Researcher: The target is arsenate reductase (glutaredoxin) from Fluviicola, with this sequence: MKTIIYHNNRCSKSREGLCILEDLGADVEIRDYLLVPPTYEELDGLLKLLKAKPLDIIRQKEEIFIEKYAGKTRTRKQWIQAMMKYPILIERPIVVRGDQAIVGRPPILIKELLDKK

The starting binder is a nanobody, numbered sequentially along its chain: QVQLVESGGGLVQPGGSLRLSCAASGFTSGFEDLNIMGWFRQAPGQGLEAVAAINYEGDRTYYADSVKGRFTISRDNSKNTLYLQMNSLRAEDTAVYYCAAGILFFSPDPGYYPYWGQGTLVTVSS

Computed backbone of the complex, before any changes:
């Protein structure tokens, strides 16, 4: 079974998450979401697996969020579209294994995900 | 919890046809959560081979080269059912056929499929 990590190599938590997966011997696939932004369907599926609303995984301290999105009401679809347009807004790492997903913050949650069946 | 149940296997002569069905149930939200479904097969003494795959909308399909033009994958989203129409069957199509379902990525790689049926045997013999 593959374990997918939505990874940003410039992020220390994302690097730590990848190291945990490699140390545990997981069959890891790196999803470079900044290079190839997620589709609507991919983000919609991620949110369902995470049992999260879009704002739960949007990095609201990012300059682009503050400039273009802060203080405005948006629909679920519009928030997903914002993450597609500006993938830097997506919280990382996100780890997916089978039908389960977590945001790896703190990174110990990644180990707990892999310990589940 | 998602469950997949195959049916429609059996004994058939070379050149014959079979239609496999896979009934899906146990969703938390709905059948659309199984964004990718596929058929895999394993012949005696062989590894697992991807046969065909289809996305929820039906506008993306995959077929192994060995089955192109003979097999057709389809899904009826109103009945939560995946189908494999197998025509012009050959002895080398003899295998246990598995229904599988995935959530995020369209791929023939079985590693992307968290949900599997128990399999149905197809025997192509004179």
């Amino acid at each position: 079974m593959k374990t997918i990590i939505y990874h940003n190599n410039r992020c220390s938590k994302s690097r730590e998450g990848l190291c945990i997966l490699e140390d545990l011997g997981a069959d890891v696939e790196i999803r470079d979401y900044l290079l190839v932004p997620p589709t609507y369907e991919e983000l919609d599926g991620l949110l369902k697996l995470l049992k999260a609303k879009p704002l739960d995984i949007i990095r609201q301290k990012e300059e682009i969020f503050i400039e273009k999105y802060a203080g405005k009401t948006r629909t679920r679809k519009q928030w997903i579209q914002a993450m597609m347009k500006y993938p830097i807004l997506i919280e990382r790492p996100i780890v997916v294994r089978g039908d389960q997903a977590i945001v790896g913050r703190p990174p110990i949650l990644i180990k707990e995900l892999l310990d589940k069946k | 919890q998602v469950q997949l149940v195959e049916s429609g296997g059996g004994l058939v002569q070379p050149g014959g046809s079979l239609r496999l069905s896979c009934a899906a149930s146990g969703f938390t939200s709905g059948f659309e959560d199984l964004n990718i479904m596929g058929w895999f097969r394993q012949a005696p003494g062989q590894g697992l081979e991807a046969v065909a795959a289809i996305n929820y909308e039906g506008d993306r399909t995959y077929y192994a080269d060995s089955v192109k033009g003979r097999f057709t994958i389809s899904r009826d989203n109103s009945k939560n059912t995946l189908y494999l129409q197998m025509n012009s069957l050959r002895a080398e199509d003899t295998a246990v056929y598995y229904c599988a379902a995935g959530i995020l990525f369209f791929s023939p790689d079985p590693g992307y499929y968290p949900y599997w049926g128990q399999g149905t045997l197809v025997t192509v013999s004179s």

Modeller: All structures and binding effects here are inferred by computation, not observed in experiments.

Researcher: What happens with D109→F, Y112→P and Y115→F in the binder's CDR3?

Modeller: This mutant is predicted to bind more weakly, so the starting sequence remains the working design. Originally, D109 forms a salt bridge with target K2, Y112 lies against target K2, I4 and E29 and hydrogen-bonds to E29, and Y115 hydrogen-bonds to target D99. The mutations remove a charge and both hydroxyls, but the mutant cannot be placed reliably, and their effects are inseparable.

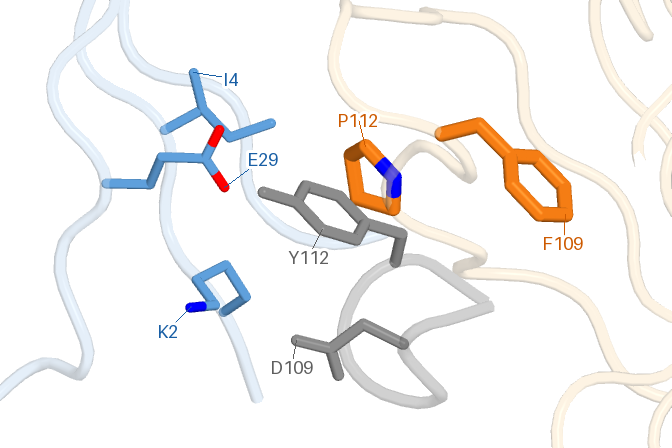
Y112→P and D109→F near target K2, I4 and E29, with old side chains gray, new ones orange and target residues blue. The close-ups each come from a single predicted structure, whose polar contacts are dashed; the text counts only contacts that most of the models share.

Researcher: And G111→S, Y112→Q and Y115→L?

Modeller: Predicted affinity decreases. Binder G111 shares a backbone hydrogen bond with target K2, and serine may disfavor the loop shape this requires. Both tyrosine rings also disappear. With no dependable model of the new complex, either explanation is possible.

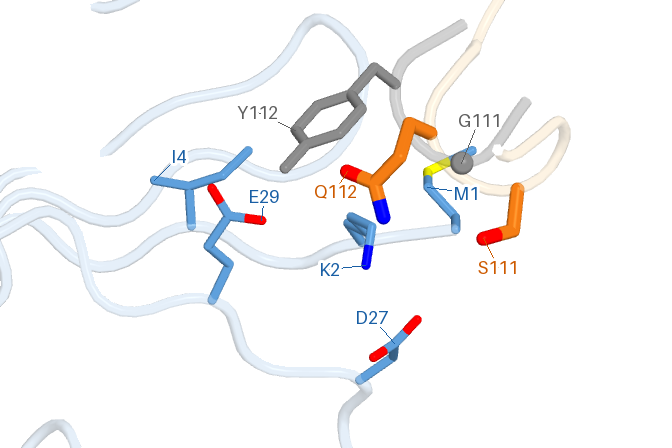
Y112→Q and G111→S, overlaid on the earlier pose, with target M1, K2, I4, D27 and E29.

Researcher: What does L104→F do on its own?

Modeller: It is predicted to destabilize the complex. L104, also in CDR3, nestles against G45 and L49 on a target helix and V96 on a strand. Phenylalanine is still hydrophobic, so its larger, rigid ring may be the problem, though its placement is uncertain.

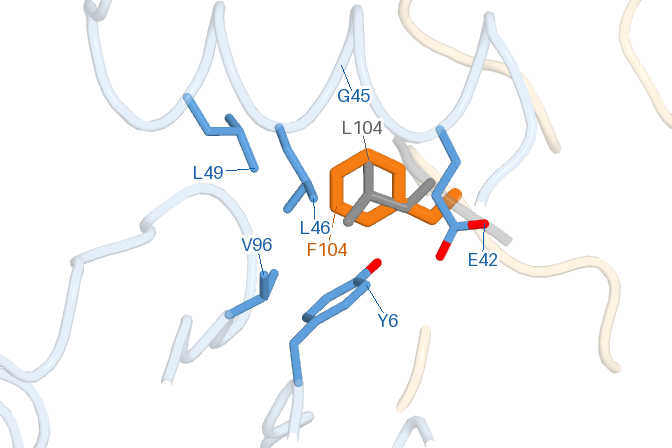
L104→F among target Y6, E42, G45, L46, L49 and V96.

Researcher: How about G111→D with P114→A?

Modeller: The pair underperforms in silico. In the working design, G111 pairs with the backbone of target K2, and P114 rests on target loop residue G98. Glycine permits unusual backbone angles and proline restricts motion, so replacing them could reshape CDR3. No clear binding mode emerges to check that.

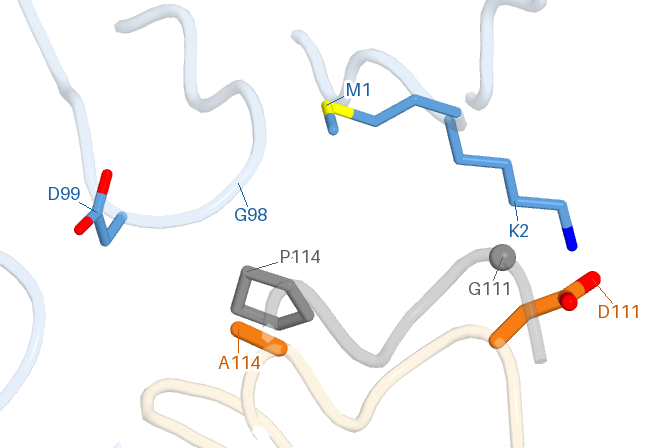
G111→D and P114→A beside target M1, K2, G98 and D99.

Researcher: What about L104→S?

Modeller: Binding is predicted to be weaker. The new geometry is unresolved, but a small polar serine probably cannot replace leucine's hydrophobic contact with target G45, L49 and V96. Burying a hydroxyl without a partner is generally costly.

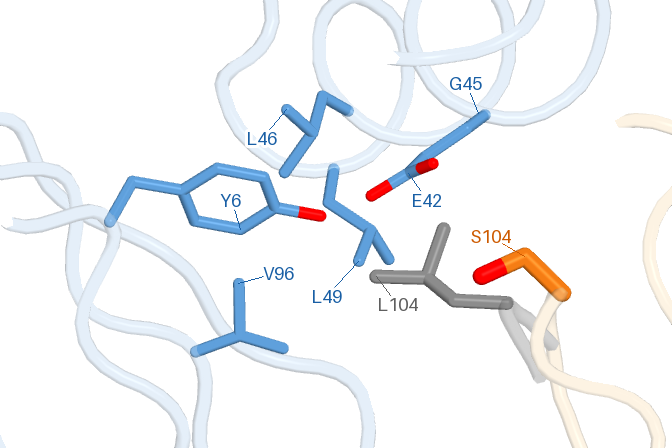
L104→S, superimposed on the earlier pose, with target Y6, E42, G45, L46, L49 and V96.

Researcher: How do I103→N, G111→Y and Y112→W fare together?

Modeller: They lower predicted affinity and leave the binder's position unclear. Binder I103 contacts target L49 and D99, and asparagine is a poorer partner for leucine. The other mutations add bulk where G111 and Y112 meet target K2, and tryptophan lacks the hydroxyl for target E29. Any of these could contribute.

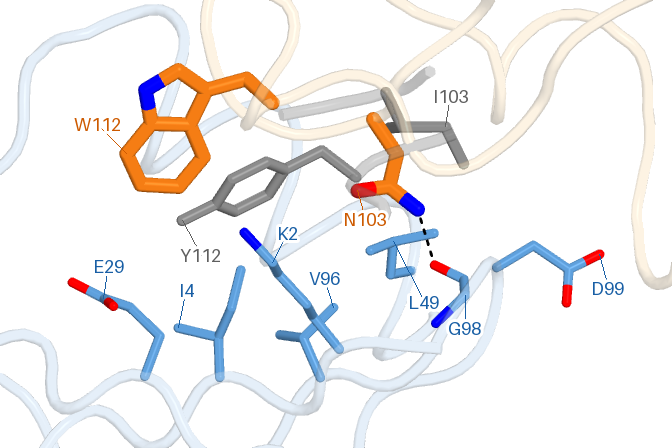
I103→N and Y112→W near target K2, I4, E29, L49 and D99.

Researcher: And D109→Y with P114→N?

Modeller: This mutant underperforms in silico. It gives up the charge that pairs with target K2 and the proline ring lying on target G98. Both losses are plausible causes, since the prediction cannot say where the replacements sit.

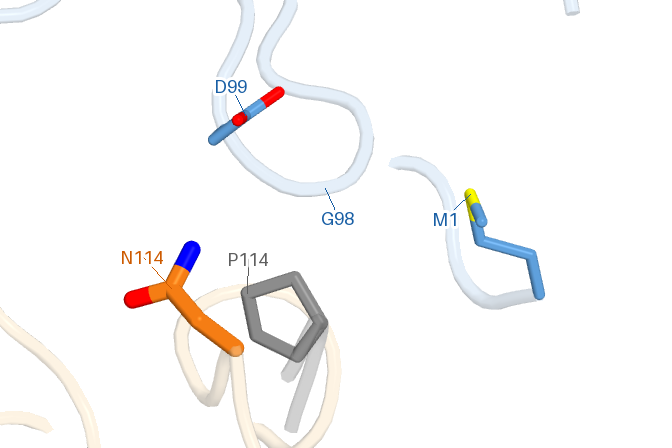
P114→N beside target M1, G98 and D99.

Researcher: What does Y112→K do alone?

Modeller: It is predicted to destabilize the complex. Tyrosine covers target K2 and I4 while hydrogen-bonding to E29. Lysine might pair with that glutamate, but no credible arrangement shows it. I infer that the ring matters, and a positive charge beside target K2 may also hurt.

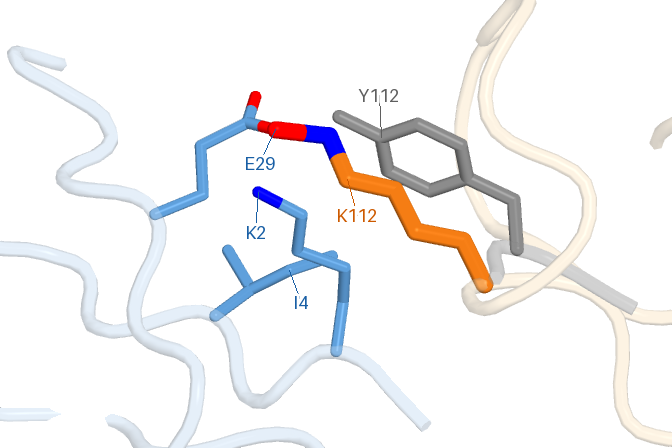
Y112→K near target K2, I4 and E29.

Researcher: What about I103→K, L104→T and P114→V?

Modeller: Predicted affinity falls, so the starting sequence is still the working design. Binder I103 and L104 both lean on target L49, and the mutations bring a charge and a hydroxyl to that hydrophobic patch. The proline against target G98 goes too. The modelled complex is too uncertain to say more.

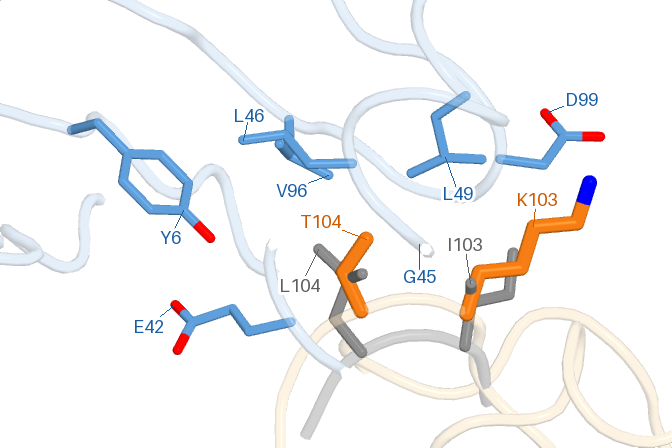
L104→T and I103→K with target E42, G45, L49, V96 and D99.

Researcher: And L104→V?

Modeller: This mutant is predicted to bind more tightly and becomes the working design. Valine keeps target G45 and L49 and trades V96 for E42. Elsewhere, binder I103 reaches target G45, while binder N55 contacts target E41 and binder R60 forms a salt bridge with it. Given the phenylalanine and serine results, a compact hydrophobic side chain may let the nanobody settle better against the helix.

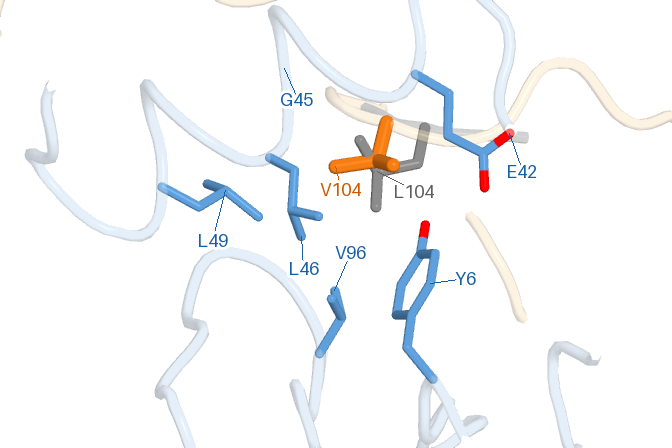
L104→V among target Y6, E42, G45, L46, L49 and V96.

Researcher: How do F105→S, Y112→N and Y115→L compare with that?

Modeller: Predicted affinity decreases sharply, and they are dropped. Binder F105 covers target strand residues I4, Y6 and V96, plus helix residue E42. Y112 engages target K2, I4 and E29, and Y115 engages target D99. Removing all these rings probably strips away much of the packing, although the mutant has no trustworthy bound structure.

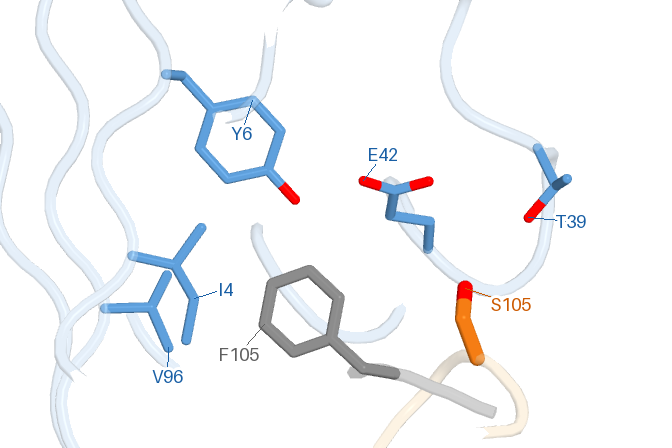
F105→S, overlaid on the earlier pose, with target I4, Y6, T39, E42 and V96.

Researcher: What about E57→R, in CDR2?

Modeller: It is predicted to stabilize the complex and is carried forward. Binder E57 has no stable target contact, and arginine only grazes target E41. Meanwhile, binder R60 loses its salt bridge to E41, and Y112 loses its packing against target E29. These contacts do not explain the gain, though a positive charge may suit this acidic stretch of helix.

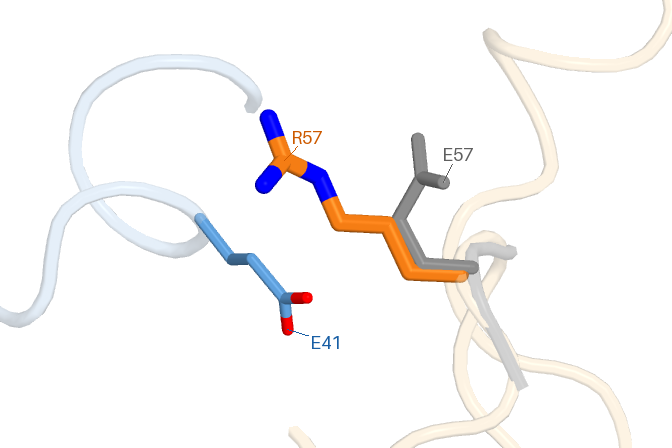
E57→R beside target E41.

Researcher: And G30→Y in CDR1 with G102→A in CDR3?

Modeller: Predicted affinity is essentially unchanged, so the working design stays as it is. Neither glycine consistently touches the target. Y30 now reaches target loop residue K51, while A102 finds no steady partner. Binder D59 also ceases to sit near the like-charged target E41. Favorable-looking changes need not yield a net gain.

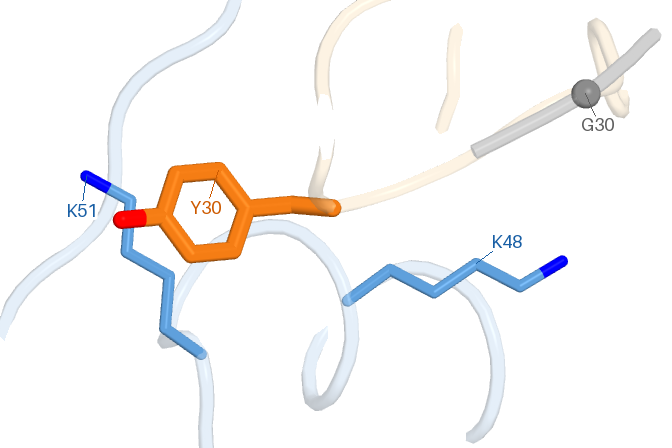
G30→Y near target K48 and K51, with the old binder overlaid on the new pose.

Researcher: What does I103→L do alone?

Modeller: It underperforms in silico and is set aside. Isoleucine touches target G45, L49 and D99, whereas leucine retains only L49. The two differ just in branching, which suggests that shape matters in this setting.

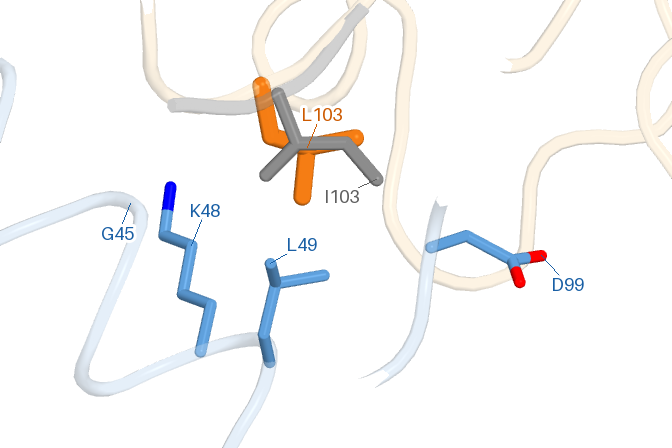
I103→L with target G45, K48, L49 and D99.

Researcher: And G30→Y together with I103→L?

Modeller: Predicted affinity increases, and both join the working design. Y30 meets target K51, and L103 lies along target G45, K48 and L49, gaining K48 and losing D99 relative to isoleucine. Binder F31 also gains contact with K48, binder N35 hydrogen-bonds to target D44 and K48, and binder D59 no longer sits close to target E41. Since leucine alone underperforms, Y30 may support a seating on the helix that suits it.

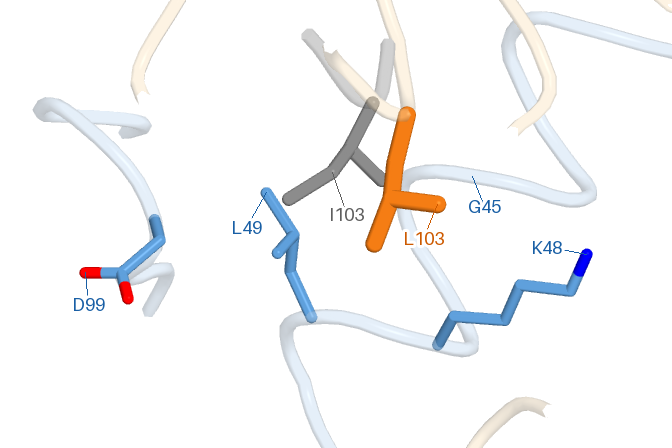
I103→L beside target G45, K48, L49 and D99.

Researcher: What happens with L103→I and F105→Q?

Modeller: The mutant is predicted to bind far more weakly and is not kept. L103 lines the target helix, and F105 covers target I4, Y6 and V96. Polar glutamine seems ill suited to that hydrophobic surface, but the reversion may cost something too, and the new contacts cannot be assigned.

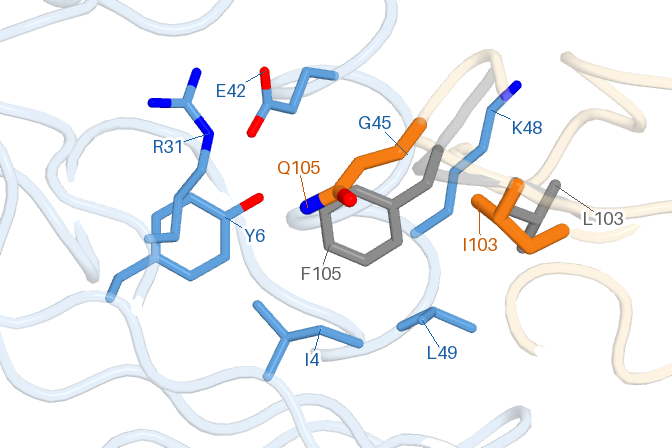
L103→I and F105→Q, superimposed on the earlier pose, with target I4, Y6, E42, G45, K48 and L49.

Researcher: How about E32→S, Y56→V and G102→A?

Modeller: This mutant outperforms in silico and becomes the working design. Binder positions 32 and 102 lack steady target contacts before and after. In CDR2, Y56 has a backbone hydrogen bond with target E41, which V56 merely brushes. The contacts leave the improvement unexplained, and no single mutation can take credit.

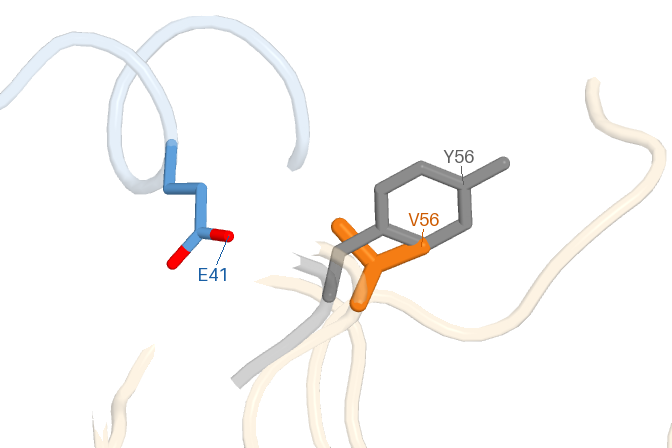
Y56→V beside target E41.

Researcher: And Y112→D?

Modeller: It is predicted to destabilize the complex severely, so tyrosine stays. In this working design, Y112 rests against target K2, I4 and E29 and hydrogen-bonds to E29. Aspartate's position is undetermined, but it could be repelled by E29. Since lysine also underperforms, losing the ring and its hydroxyl is the likelier shared cause.

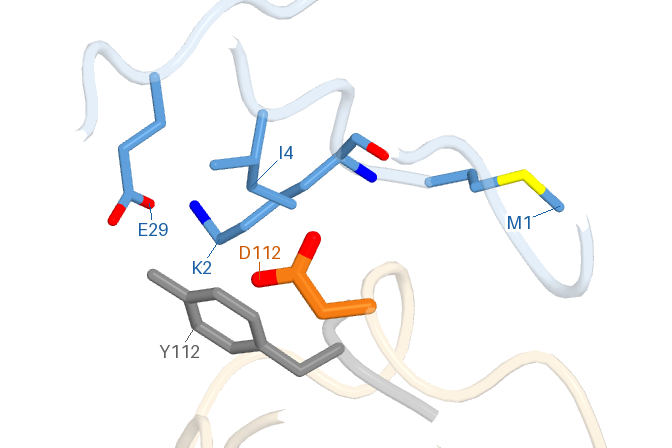
Y112→D, overlaid on the earlier pose, with target M1, K2, I4 and E29.

Researcher: Which design is best overall?

Modeller: The one carrying G30→Y, E32→S, Y56→V, E57→R, G102→A, I103→L and L104→V. It is predicted to bind far more tightly than the start, with moderate confidence in its modelled interface: QVQLVESGGGLVQPGGSLRLSCAASGFTSYFSDLNIMGWFRQAPGQGLEAVAAINVRGDRTYYADSVKGRFTISRDNSKNTLYLQMNSLRAEDTAVYYCAAALVFFSPDPGYYPYWGQGTLVTVSS

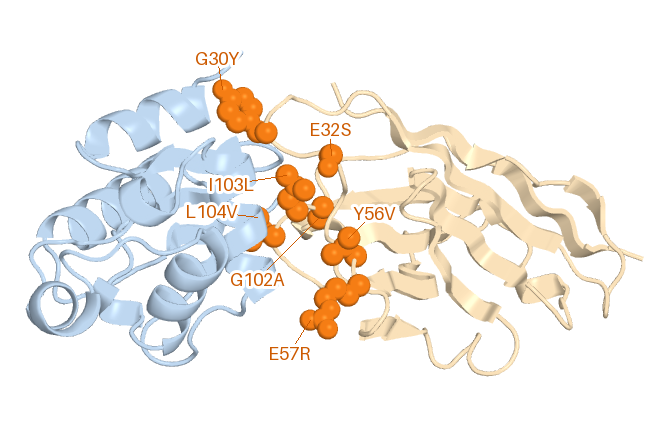
The final complex, with the target pale blue, the binder pale orange and side chains that differ from the start as orange spheres.

Researcher: What does this target want from a binder?

Modeller: The predictions favor a hydrophobic CDR3 core: compact V104 against the target helix at G45 and L49, L103 beside it when Y30 is present, and aromatic F105 over target I4, Y6 and V96. They favor tyrosine at 112, offering a ring to target K2 and I4 and a hydrogen bond to E29.

Around that core, binder D109 and D33 pair with target K2 and K48, respectively. Binder Y30 and F31 lie against target K51 and K48, binder N35 and N55 hydrogen-bond to the helix, and binder P114 and Y115 cover the target loop around D99. None of these is tested alone. Arginine is preferred to glutamate at binder position 57, near target E41.

The predictions argue against bulky or polar residues at 104, either charge at 112, and combinations that remove CDR3's aromatic rings or replace G111 and P114.